# Designing a minibinder for an SbsA Ig-like domain

A phenylalanine follows a pair of prolines in a loop beside one of the target's strands, marking the site explored here. The target is an SbsA Ig-like domain-containing protein from a candidate division WOR-3 bacterium, and the binder is a 90-residue miniprotein.

Target sequence: MKRLVFILPAFLLLSCGYKAPPPGKPDINPPQVRITYPQEADTVYRDTSVSFLINDESQIKRVALIINEKTVEVDSVPPFTLPLQLEDIQDSVAIIKVRAVDIWDNTGESKPVKVFRPLMKEEED

Starting binder: GIEDWEKAVIEIEIVVDDREADVDALFYLDKEFNSYVIAISVDMKDKDGKYLTFALYERFDPDEEITFEKFKEIVEELGEDVVKEIIEEE

Folding the sequences together gives this model.
């Protein structure tokens, strides 16, 4: 019986909760990420989710929503969802980005999108 | 009414204009907003053989009961619409 030379160091690295690299050609390019909703200068009137398109040579393992340079949502399980909550748009304006990480750990970010929230003073009952 | 937090998950394969795509979908009733929510991810290859992931979600009024068969129909329609739009942008 033939045995493959066991690549023990690679298995040990992968067993620490790190997903194994896929078989085949390594992808060294960052994912290309585009936000499809909201669009530049849209007003967000209520809680919603960000829609996006990602193009990459390899599959995506997680996505994140970034608002004003802070990561507010992360999702690693398809279907990927990134809630956009009005409470995370604390002023009348916010800058949002979507970050994607592929299965080769390359990271890409969308262009920033400026969104508005209506200026409302809520009356207390 | 409807169950407060009923959830369903499906994975389907579709073909649009000879282009194959995998659609993963999550359906649930959002009790706080009294609306159905469908979140989908569409995975396919573009014309150059690279992977595309398109993610969106939709809210629906709860005017009628959504059966599993209706949910599957909605997911197929949304997936096909996404793939058609992607193809048109190529």
């Amino acid at each position: 019986m033939k045995r493959l030379v066991f690549i023990l160091p690679a298995f040990l690295l992968l067993s620490c909760g790190y997903k194994a690299p896929p078989p085949g050609k390594p992808d060294i390019n960052p994912p290309q990420v585009r936000i499809t909703y909201p669009q530049e200068a849209d007003t967000v009137y209520r809680d919603t989710s960000v829609s996006f398109l990602i193009n990459d040579e390899s599959q995506i393992k997680r996505v994140a929503l970034i608002i004003n340079e802070k990561t507010v949502e992360v999702d690693s399980v398809p279907p990927f969802t990134l809630p956009l909550q009005l409470e995370d748009i604390q002023d009348s304006v916010a800058i949002i980005k979507v970050r994607a990480v592929d299965i080769w750990d390359n990271t890409g970010e969308s262009k920033p999108v400026k969104v508005f929230r209506p200026l409302m003073k809520e009356e207390e009952d | 009414g409807i169950e407060d937090w009923e959830k369903a998950v499906i994975e389907i394969e579709i073909v649009v204009d000879d282009r194959e795509a995998d659609v993963d979908a999550l359906f649930y009733l959002d009790k706080e907003f009294n609306s159905y929510v469908i979140a989908i991810s569409v995975d396919m290859k573009d014309k150059d053989g690279k992977y595309l992931t398109f993610a969106l979600y939709e809210r629906f009024d709860p005017d009628e009961e959504i059966t599993f068969e209706k949910f599957k129909e909605i997911v197929e329609e949304l997936g096909e619409d996404v793939v058609k739009e992607i193809i048109e942008e190529e």

All structures are computer predictions, and all outcomes are computed from their interfaces, not measured.

The binder's fourth strand initially pairs, backbone to backbone, with the target's Phe52, Ile54 and Asp56, while its second and third strands rest against the target's Pro79. Each variant mutates the incumbent, the best binder so far.

## The paired strand and its neighbours

Is the threonine 53 to arginine variant predicted to retain less affinity than the starting design?

Result: Yes, far less. The binder's Thr53 makes a backbone hydrogen bond with the target's Ile54 and lies against its Phe80. With arginine, no reliable complex emerges, perhaps because a long, charged side chain suits this nonpolar spot poorly.

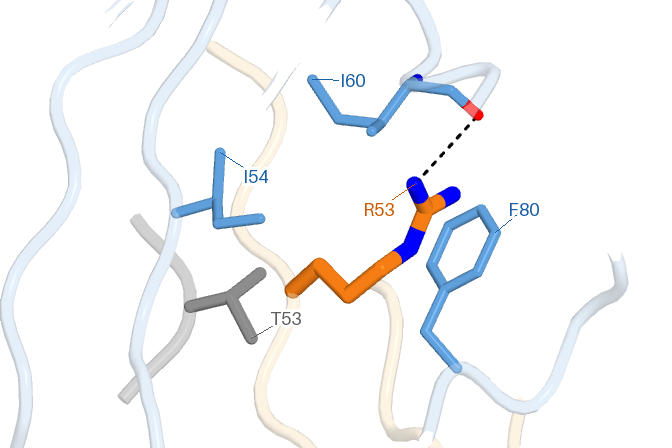
Threonine 53 to arginine near Ile54, Ile60 and Phe80, with the old side chain gray, the new one orange and target residues blue. Only one of the repeated predictions is pictured each time, with dashes for its possible hydrogen bonds; the text follows the consensus of the predictions, so the two can differ.

Is any binding penalty expected from lysine 50 to glutamate with arginine 59 to lysine?

Result: Yes, a penalty. Position 50 still touches the target's Glu57 but now sets negative charge beside negative charge, a plausible cause. Lys59 gains a hydrogen bond to the target's Asp47 backbone and the binder shifts, so the blame is uncertain.

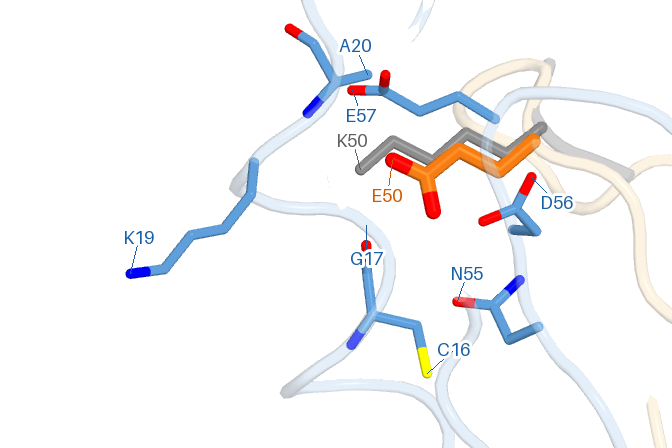
Lysine 50 to glutamate near target Asn55, Asp56 and Glu57, with the old binder overlaid on the new pose.

Does the tyrosine 51 to glutamine variant show enhanced predicted affinity?

Result: No, greatly diminished. The binder's Tyr51 pairs with the target's Asp56 and covers its Glu57, Ser58 and Gln59. Glutamine lacks that broad ring, which may be why the variant has no convincing placement.

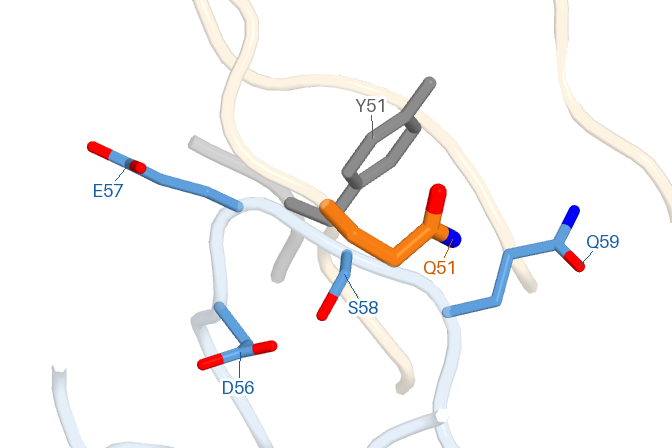
Tyrosine 51 to glutamine beside target Asp56, Glu57, Ser58 and Gln59.

Is leucine 26 to tryptophan with aspartate 46 to tyrosine computed to be favourable or unfavourable for binding?

Result: Strongly unfavourable. The binder's Leu26 leans on the target's Pro79, and its Asp46 hydrogen-bonds to the target's Asn55. The variant cannot be positioned with confidence; either bulky ring might crowd the interface.

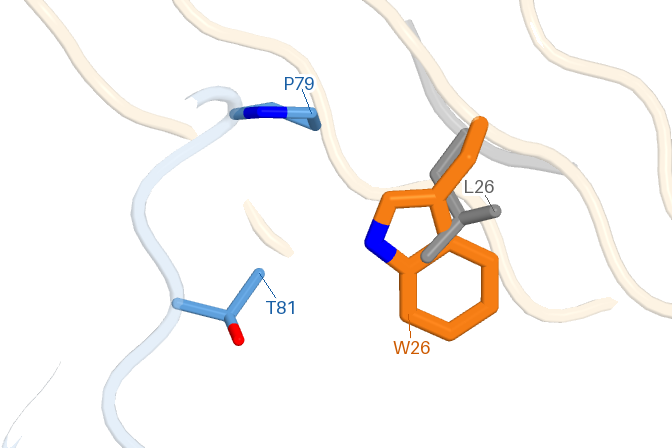
Leucine 26 to tryptophan near target Pro79 and Thr81, with the variant overlaid on the earlier pose.

Could threonine 53 to valine cost the binder some of its modelled grip?

Result: No, the grip tightens, and this variant becomes the incumbent. Valine keeps the backbone bond to the target's Ile54 and the contact with Phe80, and also reaches Ile60. Trading a hydroxyl for a methyl probably suits these oily neighbours, although the binder's Phe54 loses touch with the target's Thr36.

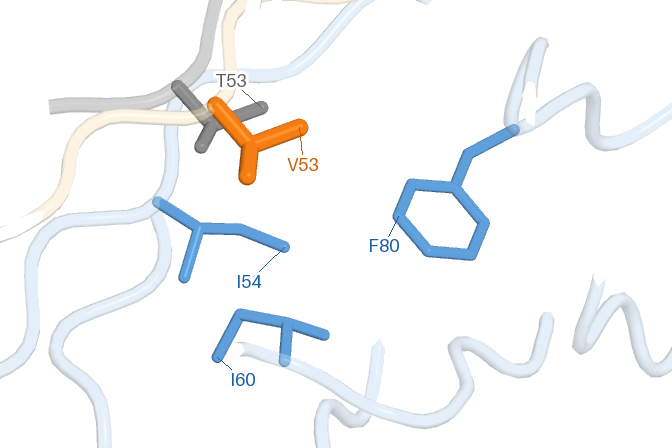
Threonine 53 to valine among target Ile54, Ile60 and Phe80.

## The proline loop and the middle of the sheet

Is the variant with alanine 25 to leucine and alanine 39 to lysine predicted to bind more strongly or more weakly?

Result: Much more weakly. Both alanines graze the target's proline loop. Leu25 finds no lasting partner, Lys39 hydrogen-bonds to the target's Ser49, and the binder's Asp24 leaves the target's Pro78. These changes do not readily explain so large a drop.

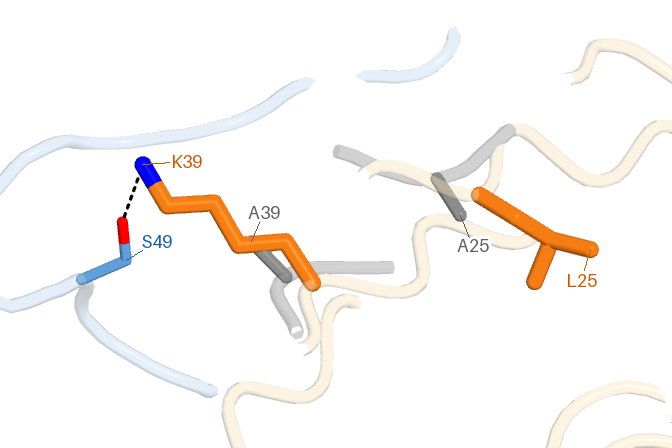
Alanine 39 to lysine and alanine 25 to leucine, with target Ser49 and the old binder overlaid on the new pose.

Does leucine 26 to methionine with alanine 55 to threonine leave less predicted affinity?

Result: Yes, less. Position 26 trades a faint contact with the target's Pro79 for one with Thr81. Thr55 keeps alanine's pairing and packing with the target's Phe52 and adds a hydrogen bond to its backbone. The contacts leave the decline unexplained.

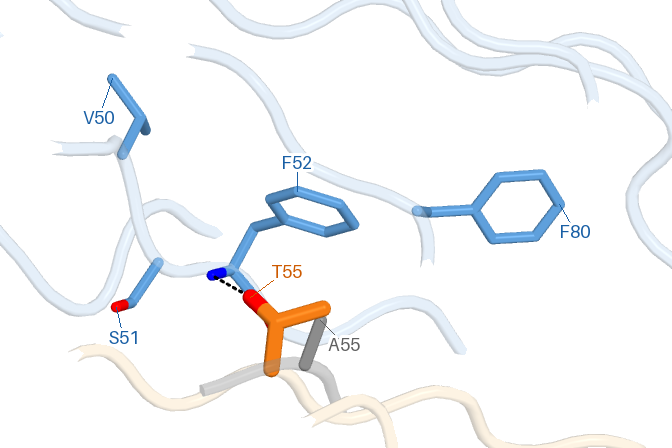
Alanine 55 to threonine near target Ser51, Phe52 and Phe80.

Is there a computed binding penalty for aspartate 22 to glutamine with valine 53 to leucine?

Result: None, and no bonus either, so the incumbent stays. Neither residue at 22 holds on to the target. As the binder shifts, Leu53 keeps the target's Ile54 and Phe80 and exchanges Ile60 for Phe52, apparently an even trade.

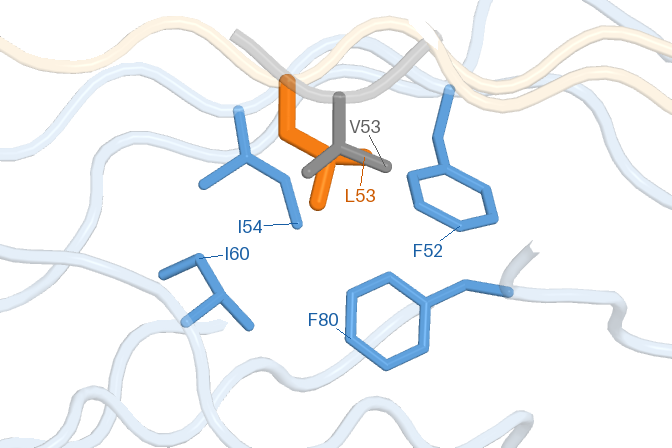
Valine 53 to leucine among target Phe52, Ile54, Ile60 and Phe80.

Does leucine 52 to proline with alanine 55 to glycine enhance the expected affinity?

Result: No, it falls sharply. The binder's Leu52 rests on the target's Leu53 and Asn55, and its Ala55 pairs with the target's Phe52. The variant yields no trustworthy complex. Proline lacks a backbone NH and glycine is very flexible, so either could unsettle the strand.

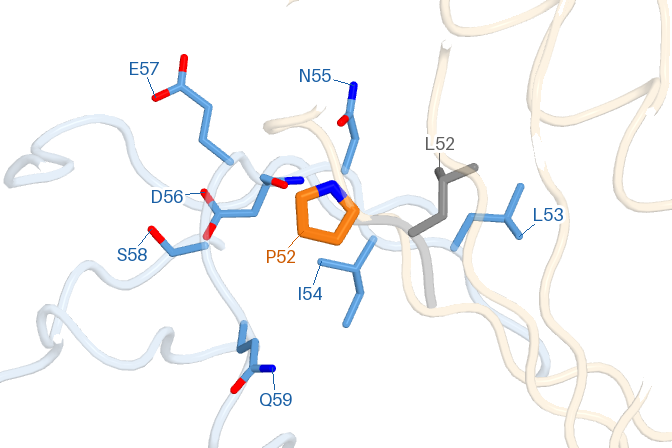
Leucine 52 to proline alongside target Leu53, Ile54 and Asn55.

Is leucine 52 to valine with phenylalanine 54 to alanine favourable or unfavourable for modelled binding?

Result: Favourable, and both mutations join the incumbent. The smaller side chains only brush the target's Leu53, which the binder's helix now meets through Ile86. The binder's Glu89 regains its original salt bridge with the target's Arg34, though hydrogen bonds to the target's Asn55 disappear. Trimming the strand may let the helix approach.

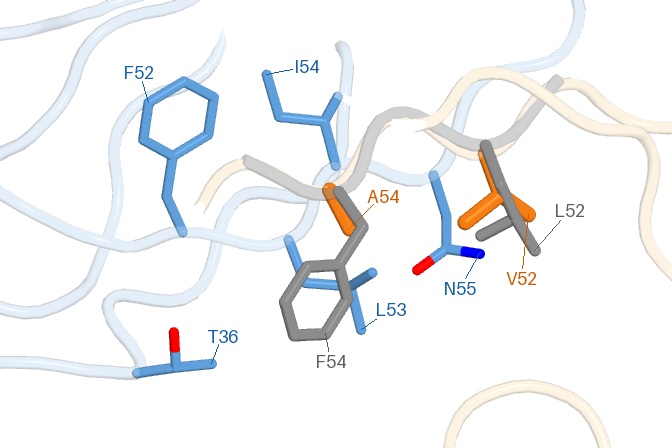
Leucine 52 to valine and phenylalanine 54 to alanine near target Phe52, Leu53 and Asn55.

## The flanking loops and the strand between them

Could tyrosine 51 to asparagine loosen the predicted grip?

Result: Yes, severely. Asn51 still pairs with the target's Asp56 and adds a hydrogen bond to the Ser58 backbone, but no longer covers Glu57 or Gln59. In this setting, the new bond seems a poor substitute for the ring.

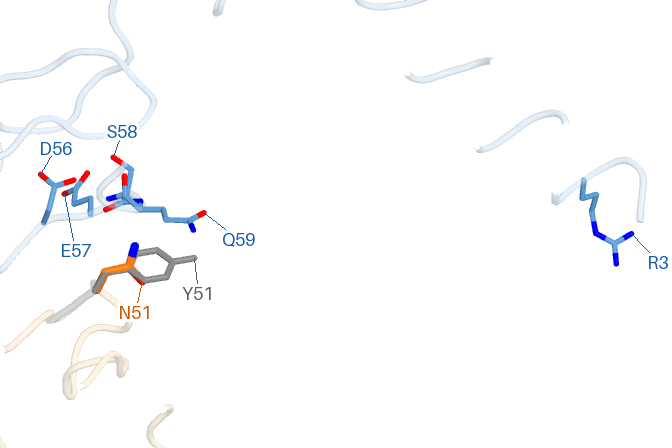
Tyrosine 51 to asparagine beside target Asp56, Glu57, Ser58 and Gln59.

Is the variant with phenylalanine 33 to tyrosine and serine 35 to glutamate expected to be a stronger or weaker binder?

Result: Stronger, and both are carried forward. Tyr33 keeps phenylalanine's contacts with the target's Arg46 and Asp47 and hydrogen-bonds to the Asp47 backbone. Where serine had no regular partner, Glu35 forms a salt bridge with Arg46. The binder's Tyr57 also gains hydrogen bonds to the target's Thr48 and Ser49, so any of these may contribute.

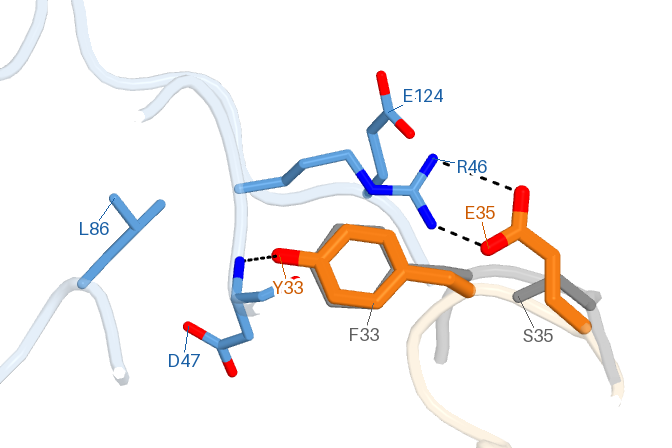
Phenylalanine 33 to tyrosine and serine 35 to glutamate near target Arg46 and Asp47.

Does the variant with alanine 39 to asparagine and tyrosine 57 to methionine retain less computed affinity?

Result: No, it holds more and takes over as incumbent. Asn39 settles against the target's Thr81, which alanine only skimmed. Met57 gives up tyrosine's hydrogen bonds but still lies on the target's Thr48 and Ser49, while the binder's Arg59 engages the target's Arg46 and Asp47. A closer fit may outweigh the lost bonds.

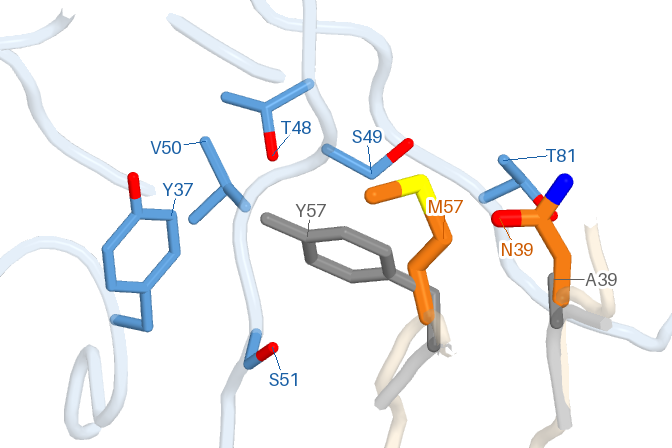
Tyrosine 57 to methionine and alanine 39 to asparagine near target Thr48, Ser49 and Thr81.

Does valine 53 to isoleucine carry a predicted binding penalty?

Result: Neither penalty nor bonus, and valine stays. Isoleucine makes the same contacts with the target's Ile54, Ile60 and Phe80, so its extra carbon seems to add little.

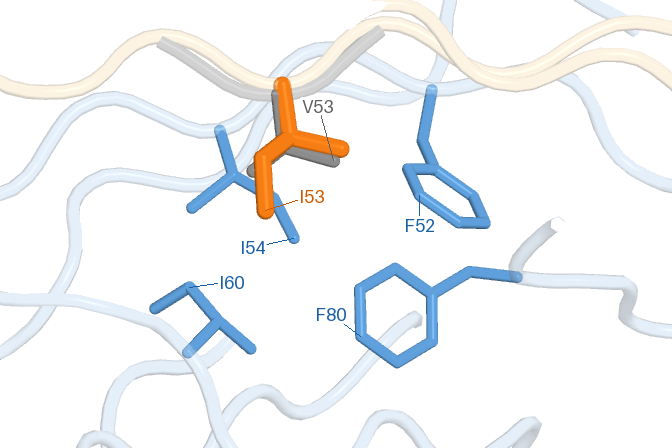
Valine 53 to isoleucine among target Phe52, Ile54, Ile60 and Phe80.

Does tyrosine 51 to asparagine with alanine 55 to serine show enhanced affinity in the model?

Result: No, diminished. Asn51 bonds to the target's Ser58 backbone but loses the ring's packing. Ser55 stays on the target's Phe52 and hydrogen-bonds to the Phe80 backbone, while the binder's Ser41 loses its own bond there. The binder's Val53 also parts from the target's Ile60 and Phe80, so lost packing may be the cause.

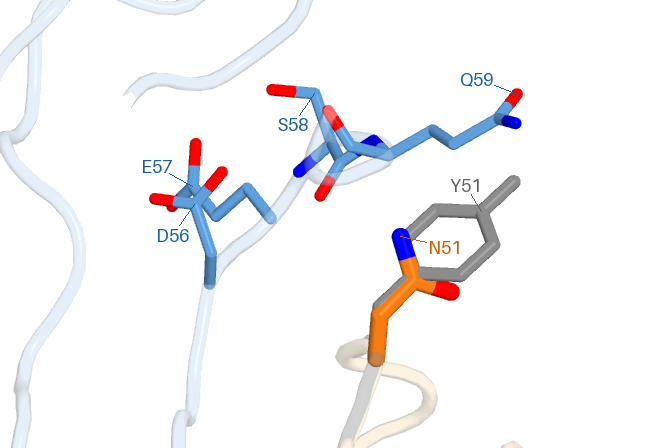
Tyrosine 51 to asparagine near target Asp56, Glu57, Ser58 and Gln59.

Is aspartate 24 to valine with tyrosine 51 to asparagine favourable or unfavourable for predicted binding?

Result: Neither; it looks neutral, and the incumbent stands. Asn51 again trades the ring's coverage for a bond to the target's Ser58. Val24 sits on the target's Pro78 and Pro79, as aspartate did, and the binder's Leu26 now packs there too. A nonpolar residue may suit the prolines and offset the loss, though it is never tried alone.

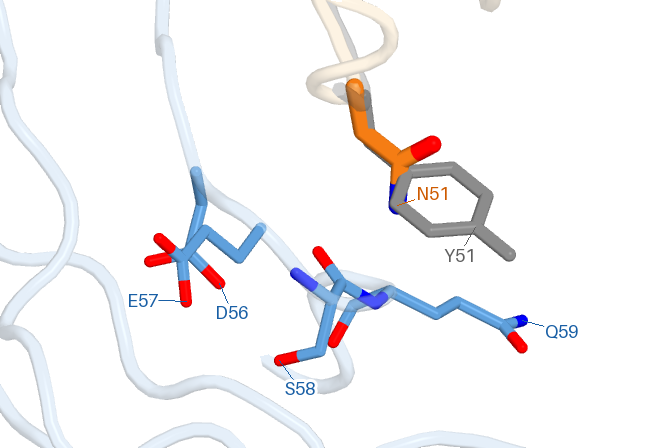
Tyrosine 51 to asparagine with target Asp56, Glu57, Ser58 and Gln59 alongside.

## What this target wants

The best design carries Tyr33, Glu35, Asn39, Val52, Val53, Ala54 and Met57. It is predicted to bind far better than the start, with a confidently modelled interface.

Final binder: GIEDWEKAVIEIEIVVDDREADVDALFYLDKEYNEYVINISVDMKDKDGKYVVAALMERFDPDEEITFEKFKEIVEELGEDVVKEIIEEE

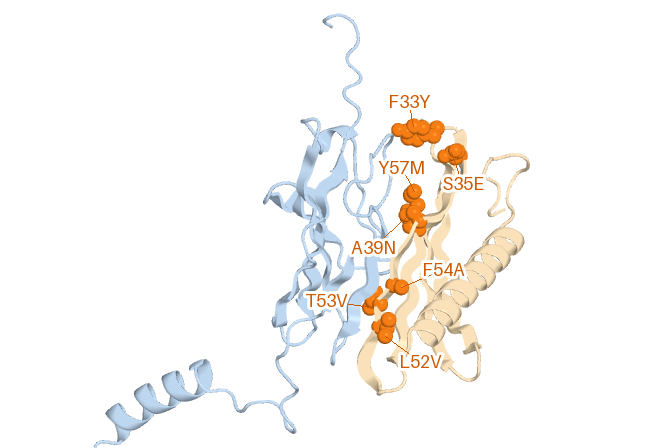
The final complex, with the target pale blue, the binder pale orange and side chains that differ from the start as orange spheres.

The predictions favour a binder strand paired through positions 51, 53 and 55 with the target's Asp56, Ile54 and Phe52. They favour tyrosine at 51, alanine at 55, and valine or a similar aliphatic residue at 53, facing the target's Phe80. Small side chains at 52 and 54, tested together, accompany helix contacts with the target's Leu53 and Arg34.

At the edge, they favour Tyr33 with Glu35 against the target's Arg46 and Asp47, and Asn39 with Met57 against its Thr81, Thr48 and Ser49. The binder's Lys50 complements the target's Glu57.

They argue against arginine at 53 and against replacing the ring at 51 without compensation. Less certainly, since these mutations come in pairs, they discourage an acid at 50, proline or glycine in the paired strand, and bulky rings at 26 and 46.